Target, a bacterial DUF721 domain-containing protein: MKLNQQLNLKEVLLAALKSKLNSSDYCALLLYEKWESICGKEISEKTKPKSLYKNVLTVSVENPVLIFELGFIKNEFITKINEFFSSEINGLHLDKTIKIKNIRFVNK

Starting antibody Fv, each chain numbered sequentially: VH: EVQLVESGGGLVQPGGSLRLSCAASGFPFSDYSMHWVRQAPGKGLEWVAYISGNGGTTYYADSVKGRFTISADTSKNTAYLQMNSLRAEDTAVYYCAREVPGNRNLGFLYWGQGTLVTVSS VL: DIQMTQSPSSLSASVGDRVTITCRASQSIGNKLAWYQQKPGKAPKLLIYSATYLLSGVPSRFSGSRSGTDFTLTISSLQPEDFATYYCQQYKTKPWTFGQGTKVEIK

This is the structural model for those sequences.
């Protein structure tokens, strides 16, 4: 009874996580807690991950000059974001591998 | 578009003074550190000084410390390099440069065209 | 101060050649290294930062690598517009310092 309850709870939690990981907004929220370490304090204060859809992360940016300039260094952020997903999410042995191929910077 | 335009270079006697200006446009000036980098004729690059965007932090190379002063006027979007007690070895093209976004000091993305300072008797 | 020793100081190459430029730091700088290209009469242009990250818009024939304190800039197939002087720069510890440069010339 208690062991079966623990296994059923684990299965329910993994199913809930898998369901939430299909949500573009939830994947962006997972990045939120690591966002400062990925892009640094000053960039993180002016940007926010919004959604992940079809391997493209959308990030809102406070002003247009920063949008253009972040484009020059996006490859670094793609690498760091994929390292986060690889270490924190994809290692959970879920059916879904989360990875991004590009970042779209948009004005808020 | 980001632009950096240096001015104030010229010919000066040893022991003299010059003030260089770097007029900046196209970005929020106070958000970025500004740097001076120089290049003697036919030689390599040498970092000289930096000032934080808010003007609160400065740093100098040992070769110019005590003789050069970097400053900024955020109302004019302009950085300055006051050069005193000039020596022949200060002869160079002086570039102003702005770092990659986010004050991460990852290198200099934007550079001015440079202004020539010649220190000669 | 951290010294950056670049080699070679110059080289001659033909279009299509693979060109390799090395830079050695006098002490550990992690990956805090940038590569610049400079043409005569022009300001330097940033190519690579953090030792290996290619700035978006720089041609993919450029690449950077690191092994300990040794850093390498590679041009996989030299093009006519690549004849220039190349500099490494460390930004781990102030004062920031540059290598002495490598001039790439037409053979």
């Amino acid at each position: 009874m208690k062991l079966n309850q623990q296994l059923n709870l684990k299965e329910v939690l993994l199913a809930a996580l898998k369901s939430k990981l299909n949500s573009s907004d939830y994947c962006a929220l997972l990045l939120y807690e690591k966002w400062e370490s990925i892009c640094g304090k000053e960039i993180s204060e002016k940007t926010k991950p919004k959604s992940l859809y079809k391997n493209v992360l959308t990030v809102s940016v406070e002003n247009p000059v920063l949008i253009f300039e972040l484009g020059f260094i996006k490859n670094e952020f793609i690498t760091k974001i994929n390292e986060f997903f690889s270490s924190e999410i994809n290692g959970l042995h879920l059916d879904k591998t989360i990875k991004i191929k590009n970042i779209r910077f948009v004005n808020k | 578009e980001v632009q950096l335009v240096e001015s104030g270079g010229g010919l000066v006697q040893p022991g003299g003074s010059l003030r260089l200006s770097c007029a900046a446009s196209g970005f929020p000036f106070s958000d970025y550190s500004m740097h001076w980098v120089r290049q003697a004729p036919g030689k390599g690059l040498e970092w000289v000084a930096y000032i934080s965007g808010n003007g609160g932090t400065t740093y100098y190379a040992d070769s110019v410390k005590g003789r050069f002063t970097i400053s900024a006027d955020t109302s004019k979007n302009t950085a300055y390099l006051q050069m005193n007690s000039l020596r022949a070895e200060d002869t160079a093209v002086y570039y102003c440069a702005r770092e990659v976004p986010g004050n991460r000091n990852l290198g200099f993305l934007y550079w001015g065209q440079g202004t020539l300072v010649t220190v000669s008797s | 101060d951290i010294q950056m020793t670049q080699s070679p100081s110059s080289l001659s190459a033909s279009v299509g050649d693979r060109v390799t430029i090395t830079c050695r730091a006098s002490q550990s700088i992690g990956n805090k290294l940038a590569w610049y290209q400079q043409k005569p009469g022009k300001a330097p242009k940033l190519l690579i930062y953090s030792a290996t990250y290619l700035l978006s818009g720089v041609p993919s024939r450029f690449s950077g690598s690191r092994s300990g304190t040794d850093f390498t800039l590679t041009i996989s197939s030299l093009q006519p517009e690549d004849f220039a002087t190349y500099y490494c720069q460390q930004y781990k510890t102030k004062p920031w310092t540059f290598g002495q440069g490598t001039k790439v010339e037409i053979k």

All structures and binding outcomes here were predicted computationally, and none was measured.

## Step 1: VH P101Y

According to the prediction, VH P101Y made the binder about as good at holding the target as before. Proline had rested against target E69; tyrosine reached target I43 and L66 and hydrogen-bonded to E69 through its backbone. VH D31 lost its salt bridge to target K46, perhaps cancelling the gain. The starting design remained the parent sequence.

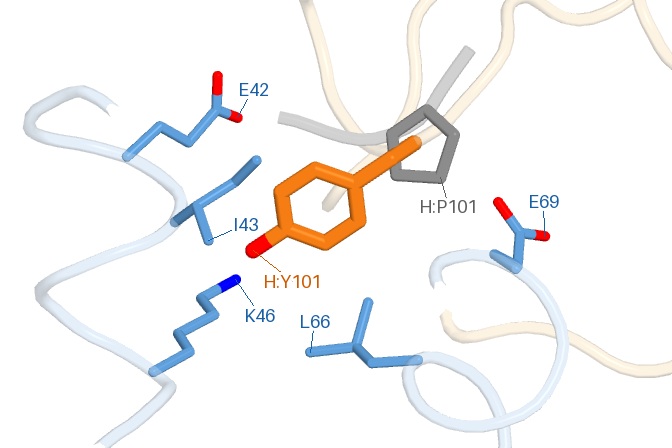
VH P101Y, with the old side chain gray, the new one orange and target E42, I43, K46, L66 and E69 blue. The close-ups each come from a single predicted structure, whose polar contacts are dashed; the text follows the consensus of the predictions, so the two can differ.

## Step 2: VH Y32R/N103R/Y110W

Against the parent sequence, VH Y32R/N103R/Y110W won on predicted affinity and was carried forward. VH N103 had touched target E42, whereas R103 lay against I73 and paired with acidic E76. VH W110 packed against target F72, which the smaller tyrosine had only grazed, and VH V2 met target F68.

In exchange, VH position 32 lost its hydrogen bond to target E69, VH D31 and R98 lost their salt bridges, and VH V100 left target I73. The new charge pair and aromatic contact may have outweighed these losses, but no mutation was tested alone.

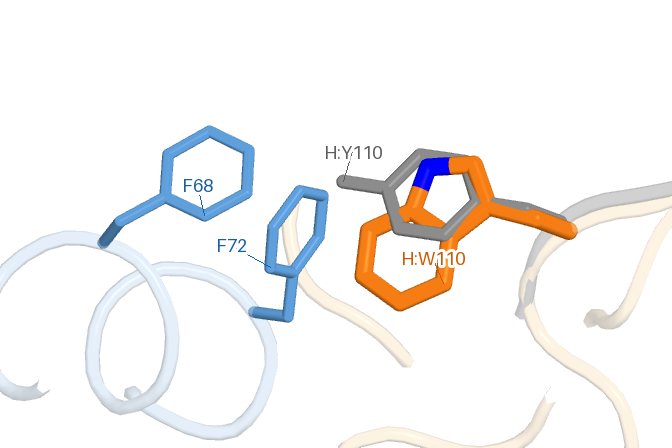
VH Y110W near target F68 and F72, with the old binder laid onto the new pose.

## Step 3: VH L106I/L109R

With VH L106I/L109R, modelled binding deteriorated sharply, and the parent sequence stayed. VH L106 had barely reached target I73, while L109 had leaned on F72. The variant could not be placed reliably, so its contacts were unknown. A charge beside the hydrophobic F72 ring was a plausible cause, though L106I may have contributed.

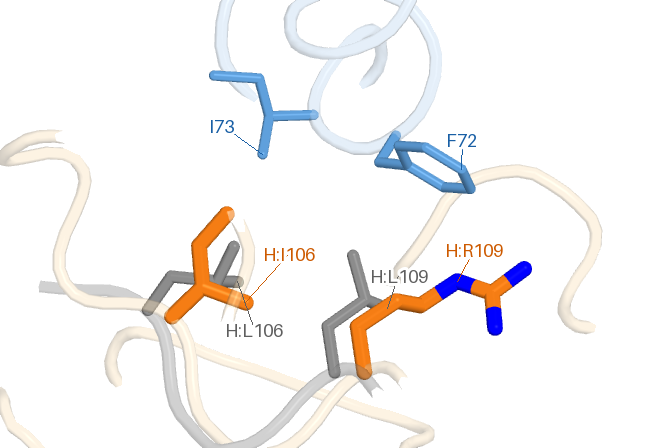
VH L106I/L109R, shown with target F72 and I73.

## Step 4: VL Y49F

Predicted affinity for VL Y49F went down steeply, and the mutation was dropped. This framework tyrosine had contacted target I73 and E76 and hydrogen-bonded to E76. Phenylalanine lacks only the hydroxyl, yet no dependable binding arrangement emerged, which suggested that this bond to the carboxylate was an important anchor.

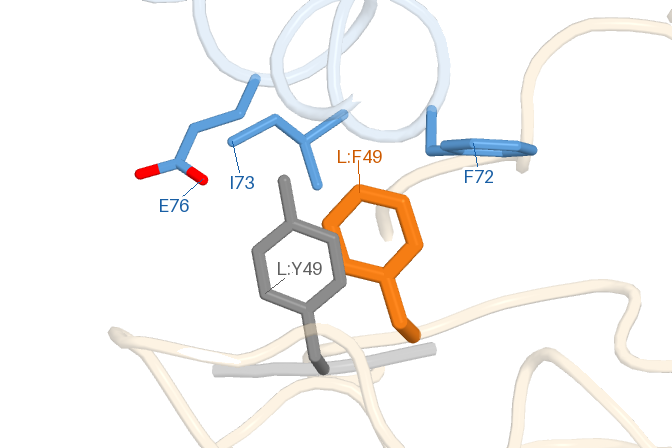
VL Y49F, shown with target F72, I73 and E76.

## Step 5: VH F29L and VL S56K

With VH F29L and VL S56K, the binder was expected to bind far worse, and neither was kept. VH F29 had sat against target F68 and E69. VL S56 had nestled beside target F72, hydrogen-bonding to the backbone of G71 and F72. The variant's placement was uncertain; losing either the aromatic ring or the compact hydroxyl could have been responsible.

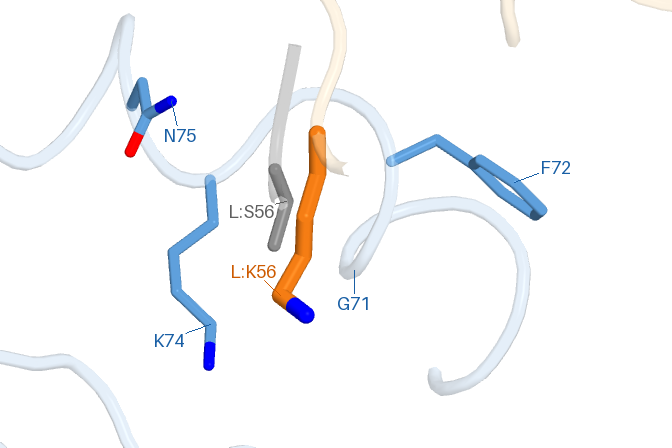
VL S56K, shown with target G71, F72, K74 and N75.

## Step 6: VH P101Y

According to the prediction, VH P101Y now made the binder better at holding the target, and it joined the parent sequence. Proline had only brushed target E69. Tyrosine spread across E42, K46 and L66, and its backbone hydrogen-bonded to E69. VH R32 also gained a salt bridge to target E69, VH V100 returned to target I73, and VH R103 reached target I43.

The same mutation had been neutral in step 1, so its value apparently depended on the changes from step 2.

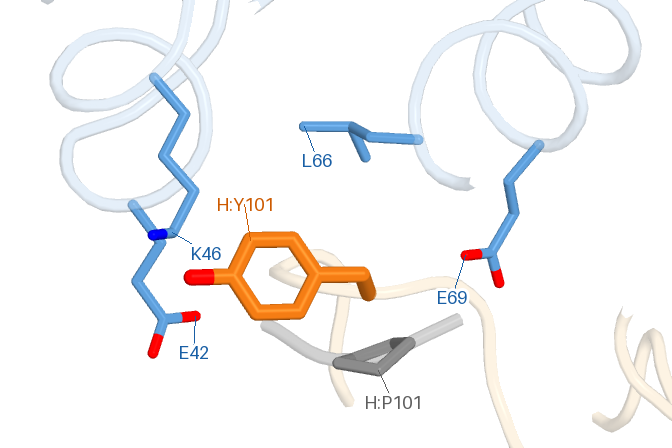
VH P101Y among target E42, K46, L66 and E69, with the old binder laid onto the new pose.

## Step 7: VL Y53E/S56T

Against the parent sequence, VL Y53E/S56T lost heavily on predicted affinity and was discarded. VL Y53 in CDR-L2 had covered target E76 and T79, but glutamate scarcely reached E76. VL T56 retained the serine's contacts with target G71 and F72. That made Y53E the likelier cause, since it removed a broad ring and put a negative charge near E76.

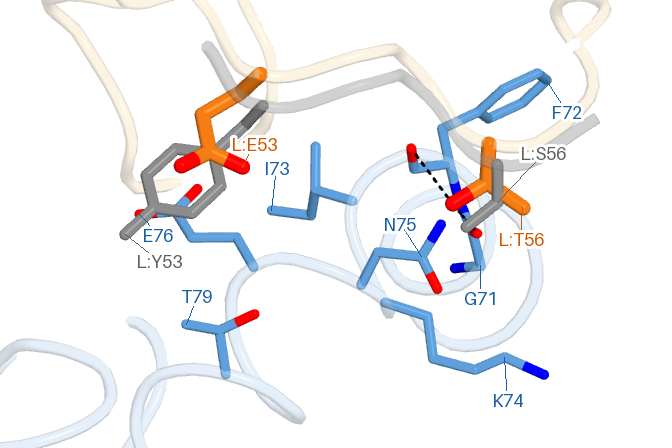
VL Y53E/S56T beside target G71, F72, E76 and T79.

## Step 8: VH Y101A/W110Y

With VH Y101A/W110Y, computed binding deteriorated, leaving the parent sequence unchanged. VH A101 kept the backbone bond to target E69 but lost the packing against E42, K46 and L66. VH Y110 only skimmed target F68, E69 and F72, where tryptophan had packed and donated a hydrogen bond to E69. VH V100 also left target I73, and VH R104 lost a salt bridge to target E42. Shrinking both CDR-H3 side chains probably left too little surface in contact.

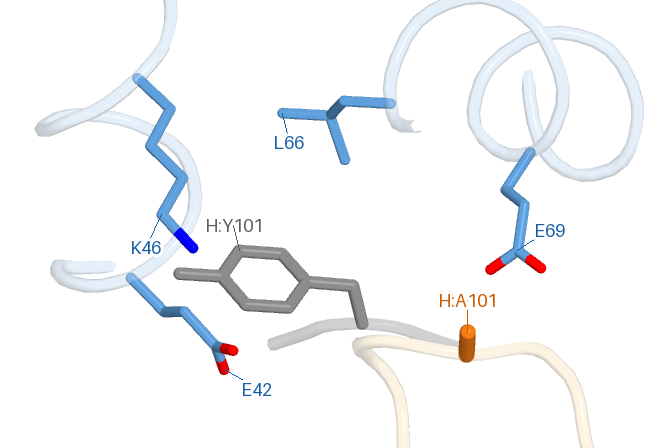
VH Y101A beside target E42, K46, L66 and E69.

## Step 9: VH F27Y and VL Y49W

Predicted affinity for VH F27Y with VL Y49W went down, and neither was retained. VH F27 had hardly touched target V65; tyrosine contacted V65 and L66 and hydrogen-bonded to the L66 backbone. VL W49 preserved the contacts with target I73 and E76, including the hydrogen bond. The contacts therefore did not explain the decline.

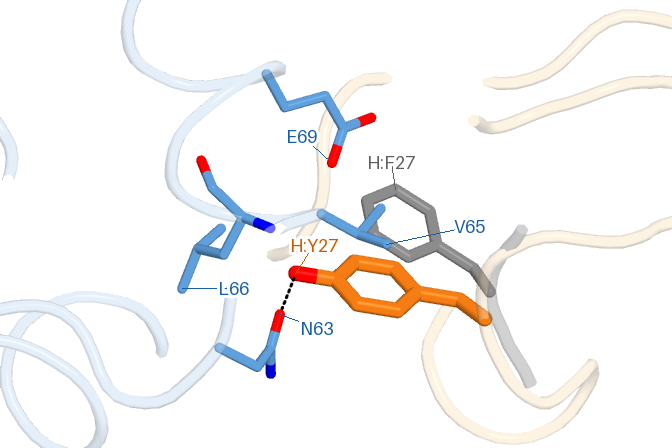
VH F27Y near target N63, V65, L66 and E69.

## Step 10: VH Y101S/R103W

With VH Y101S/R103W, the binder was expected to bind about equally well, so the parent sequence stayed. VH S101 gave up nearly all of the tyrosine's contacts. VH W103 lost the arginine's salt bridge to target E76 but packed against E42, I43, L66 and L70 and hydrogen-bonded to E69.

The binder shifted, VH R104 switched from target E42 to E76, VH V100 left target I73, and VH W110 lost its bond to target E69. Tryptophan seemed to take over much of the tyrosine's patch while the neighbouring arginine took over E76.

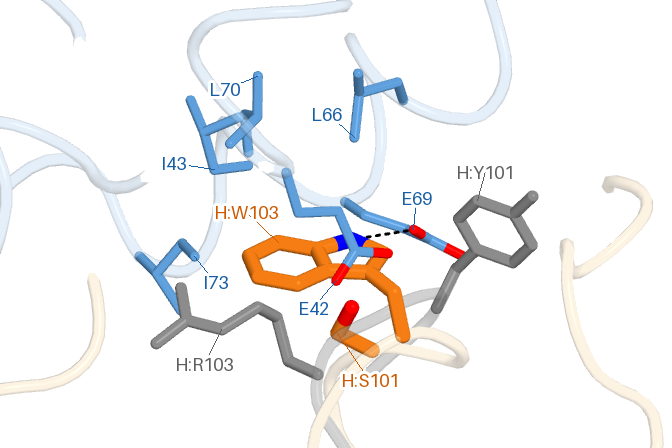
VH Y101S/R103W among target E42, I43, L66, E69 and L70, with the old binder laid onto the new pose.

## Step 11: VH F27S and VL Y91S

According to the prediction, VH F27S with VL Y91S made the binder better at holding the target, and both entered the parent sequence. VH position 27 in CDR-H1 lost a marginal contact with target V65, and VL position 91 in CDR-L3 had no stable target contact before or after. The contacts offered no explanation, although smaller side chains might have helped nearby loops settle.

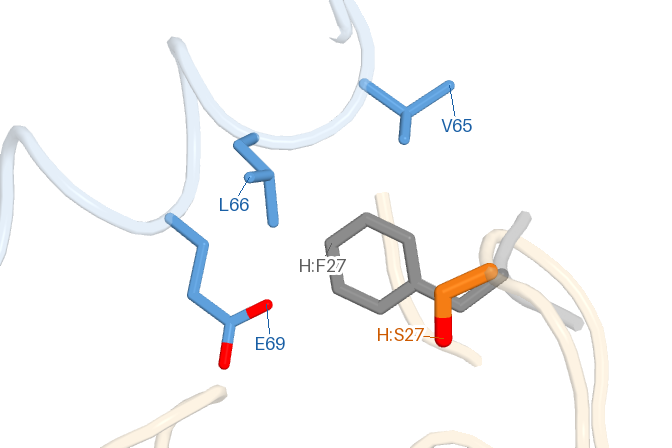
VH F27S, shown with target V65, L66 and E69.

## Step 12: VH L109I and VL Y53F/S56K

Against the parent sequence, VH L109I with VL Y53F/S56K lost on predicted affinity and was set aside. VH I109 barely reached target F72, which leucine had packed against. VL F53 still covered target E76 and T79 and added N75. VL K56 kept its main-chain bond and packing with target F72 but lost the serine's side-chain bonds to the G71 and F72 backbone.

VH E1 and W110 also left target F68, and W110 lost its bond to E69, though VH V2, S27 and L106 gained contacts. A looser fit around F72 may have outweighed those gains.

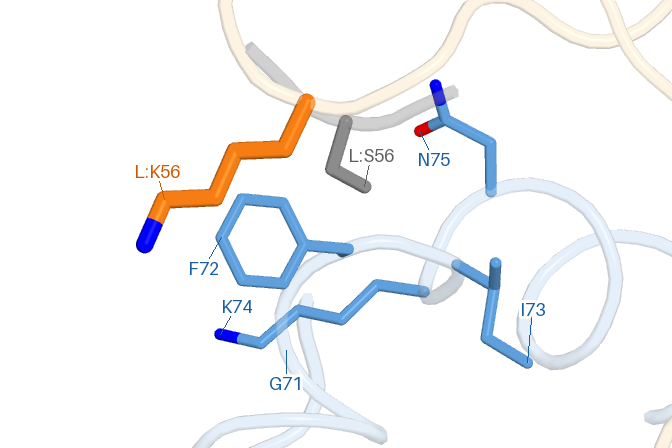
VL S56K beside target G71, F72, I73, K74 and N75.

## Step 13: VL W96L

With VL W96L, modelled binding remained essentially unchanged, and the mutation was not adopted. Neither side chain at this CDR-L3 position touched the target consistently, which probably explained the tolerance.

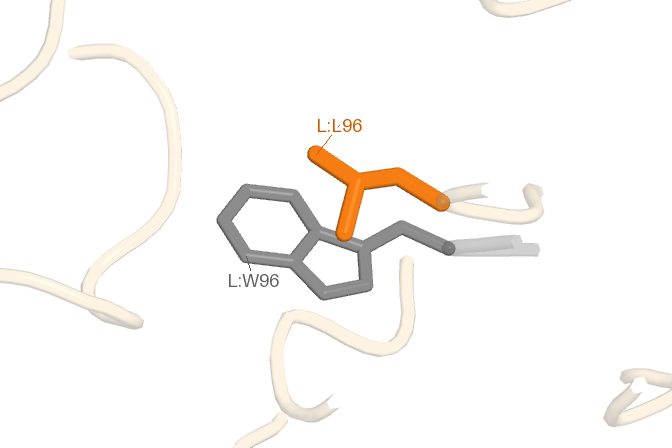
VL W96L, with no target residue close enough to be drawn.

## Step 14: VH V100I and VL L55I

Predicted affinity for VH V100I with VL L55I went up, and the variant became the parent sequence. VH I100 kept target I73 but no longer packed against E69, while VL I55 stayed on target F72. VH Y101 traded packing against target E42 and K46 for E69, and VH R103 traded target I43 for C39 and E76. These conservative changes may have refined the hydrophobic fit, but their shares could not be separated.

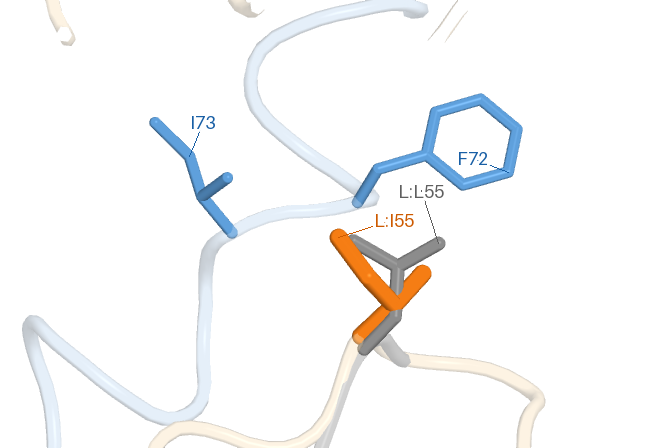
VL L55I beside target F72 and I73.

## Step 15: VH R103G/R104F

With VH R103G/R104F, the binder was expected to bind far worse, and the parent sequence stood. VH R103 had formed a salt bridge with target E76, hydrogen-bonded to the C39 backbone and lain against C39, E76 and F77, despite the nearby positive K80. VH R104 had paired with target E42. No reliable complex was predicted for the variant, plausibly because both charge pairs were removed and glycine loosened the loop.

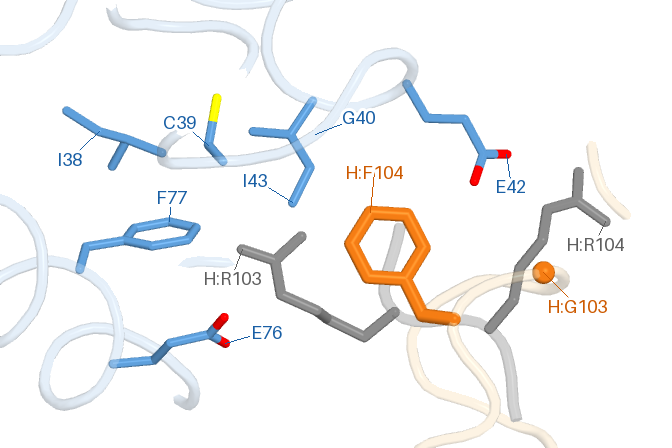
VH R103G/R104F near target C39, E42, E76 and F77, with the variant laid onto the earlier design's pose.

## What the predictions favored

The best design came from step 14: VH: EVQLVESGGGLVQPGGSLRLSCAASGSPFSDRSMHWVRQAPGKGLEWVAYISGNGGTTYYADSVKGRFTISADTSKNTAYLQMNSLRAEDTAVYYCAREIYGRRNLGFLWWGQGTLVTVSS VL: DIQMTQSPSSLSASVGDRVTITCRASQSIGNKLAWYQQKPGKAPKLLIYSATYLISGVPSRFSGSRSGTDFTLTISSLQPEDFATYYCQQSKTKPWTFGQGTKVEIK

It carried VH F27S/Y32R/V100I/P101Y/N103R/Y110W and VL L55I/Y91S. It was predicted to bind far better than the start, with a confidently modelled interface.

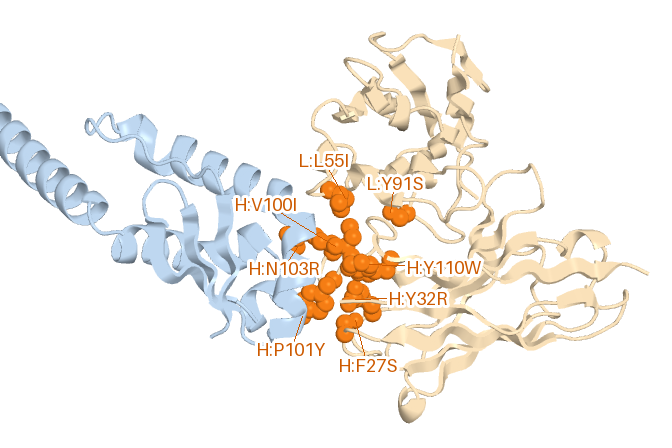
The whole final complex, with the target pale blue, the binder pale orange and side chains that differ from the start as orange spheres.

The predictions favored hydrophobic cover over the target's helical F68, F72 and I73, supplied by VH I100, L109 and W110 and VL I55. Around this patch, arginines at VH 32, 103 and 104 matched target E69, E76 and E42, respectively. A large aromatic near target L66 also appeared useful, either VH Y101 or, in a shifted arrangement, W103.

On VL, they favored tyrosine at 49 for its bond to target E76, an aromatic at 53 over E76 and T79, and a small hydroxyl side chain at 56 against the target backbone. The clearest mutation to avoid was VL Y49F. Evidence from combined mutations also argued against a charge at VH 109, glutamate at VL 53, lysine at VL 56, shrinking VH 101 and 110 together, and removing both arginines at VH 103 and 104.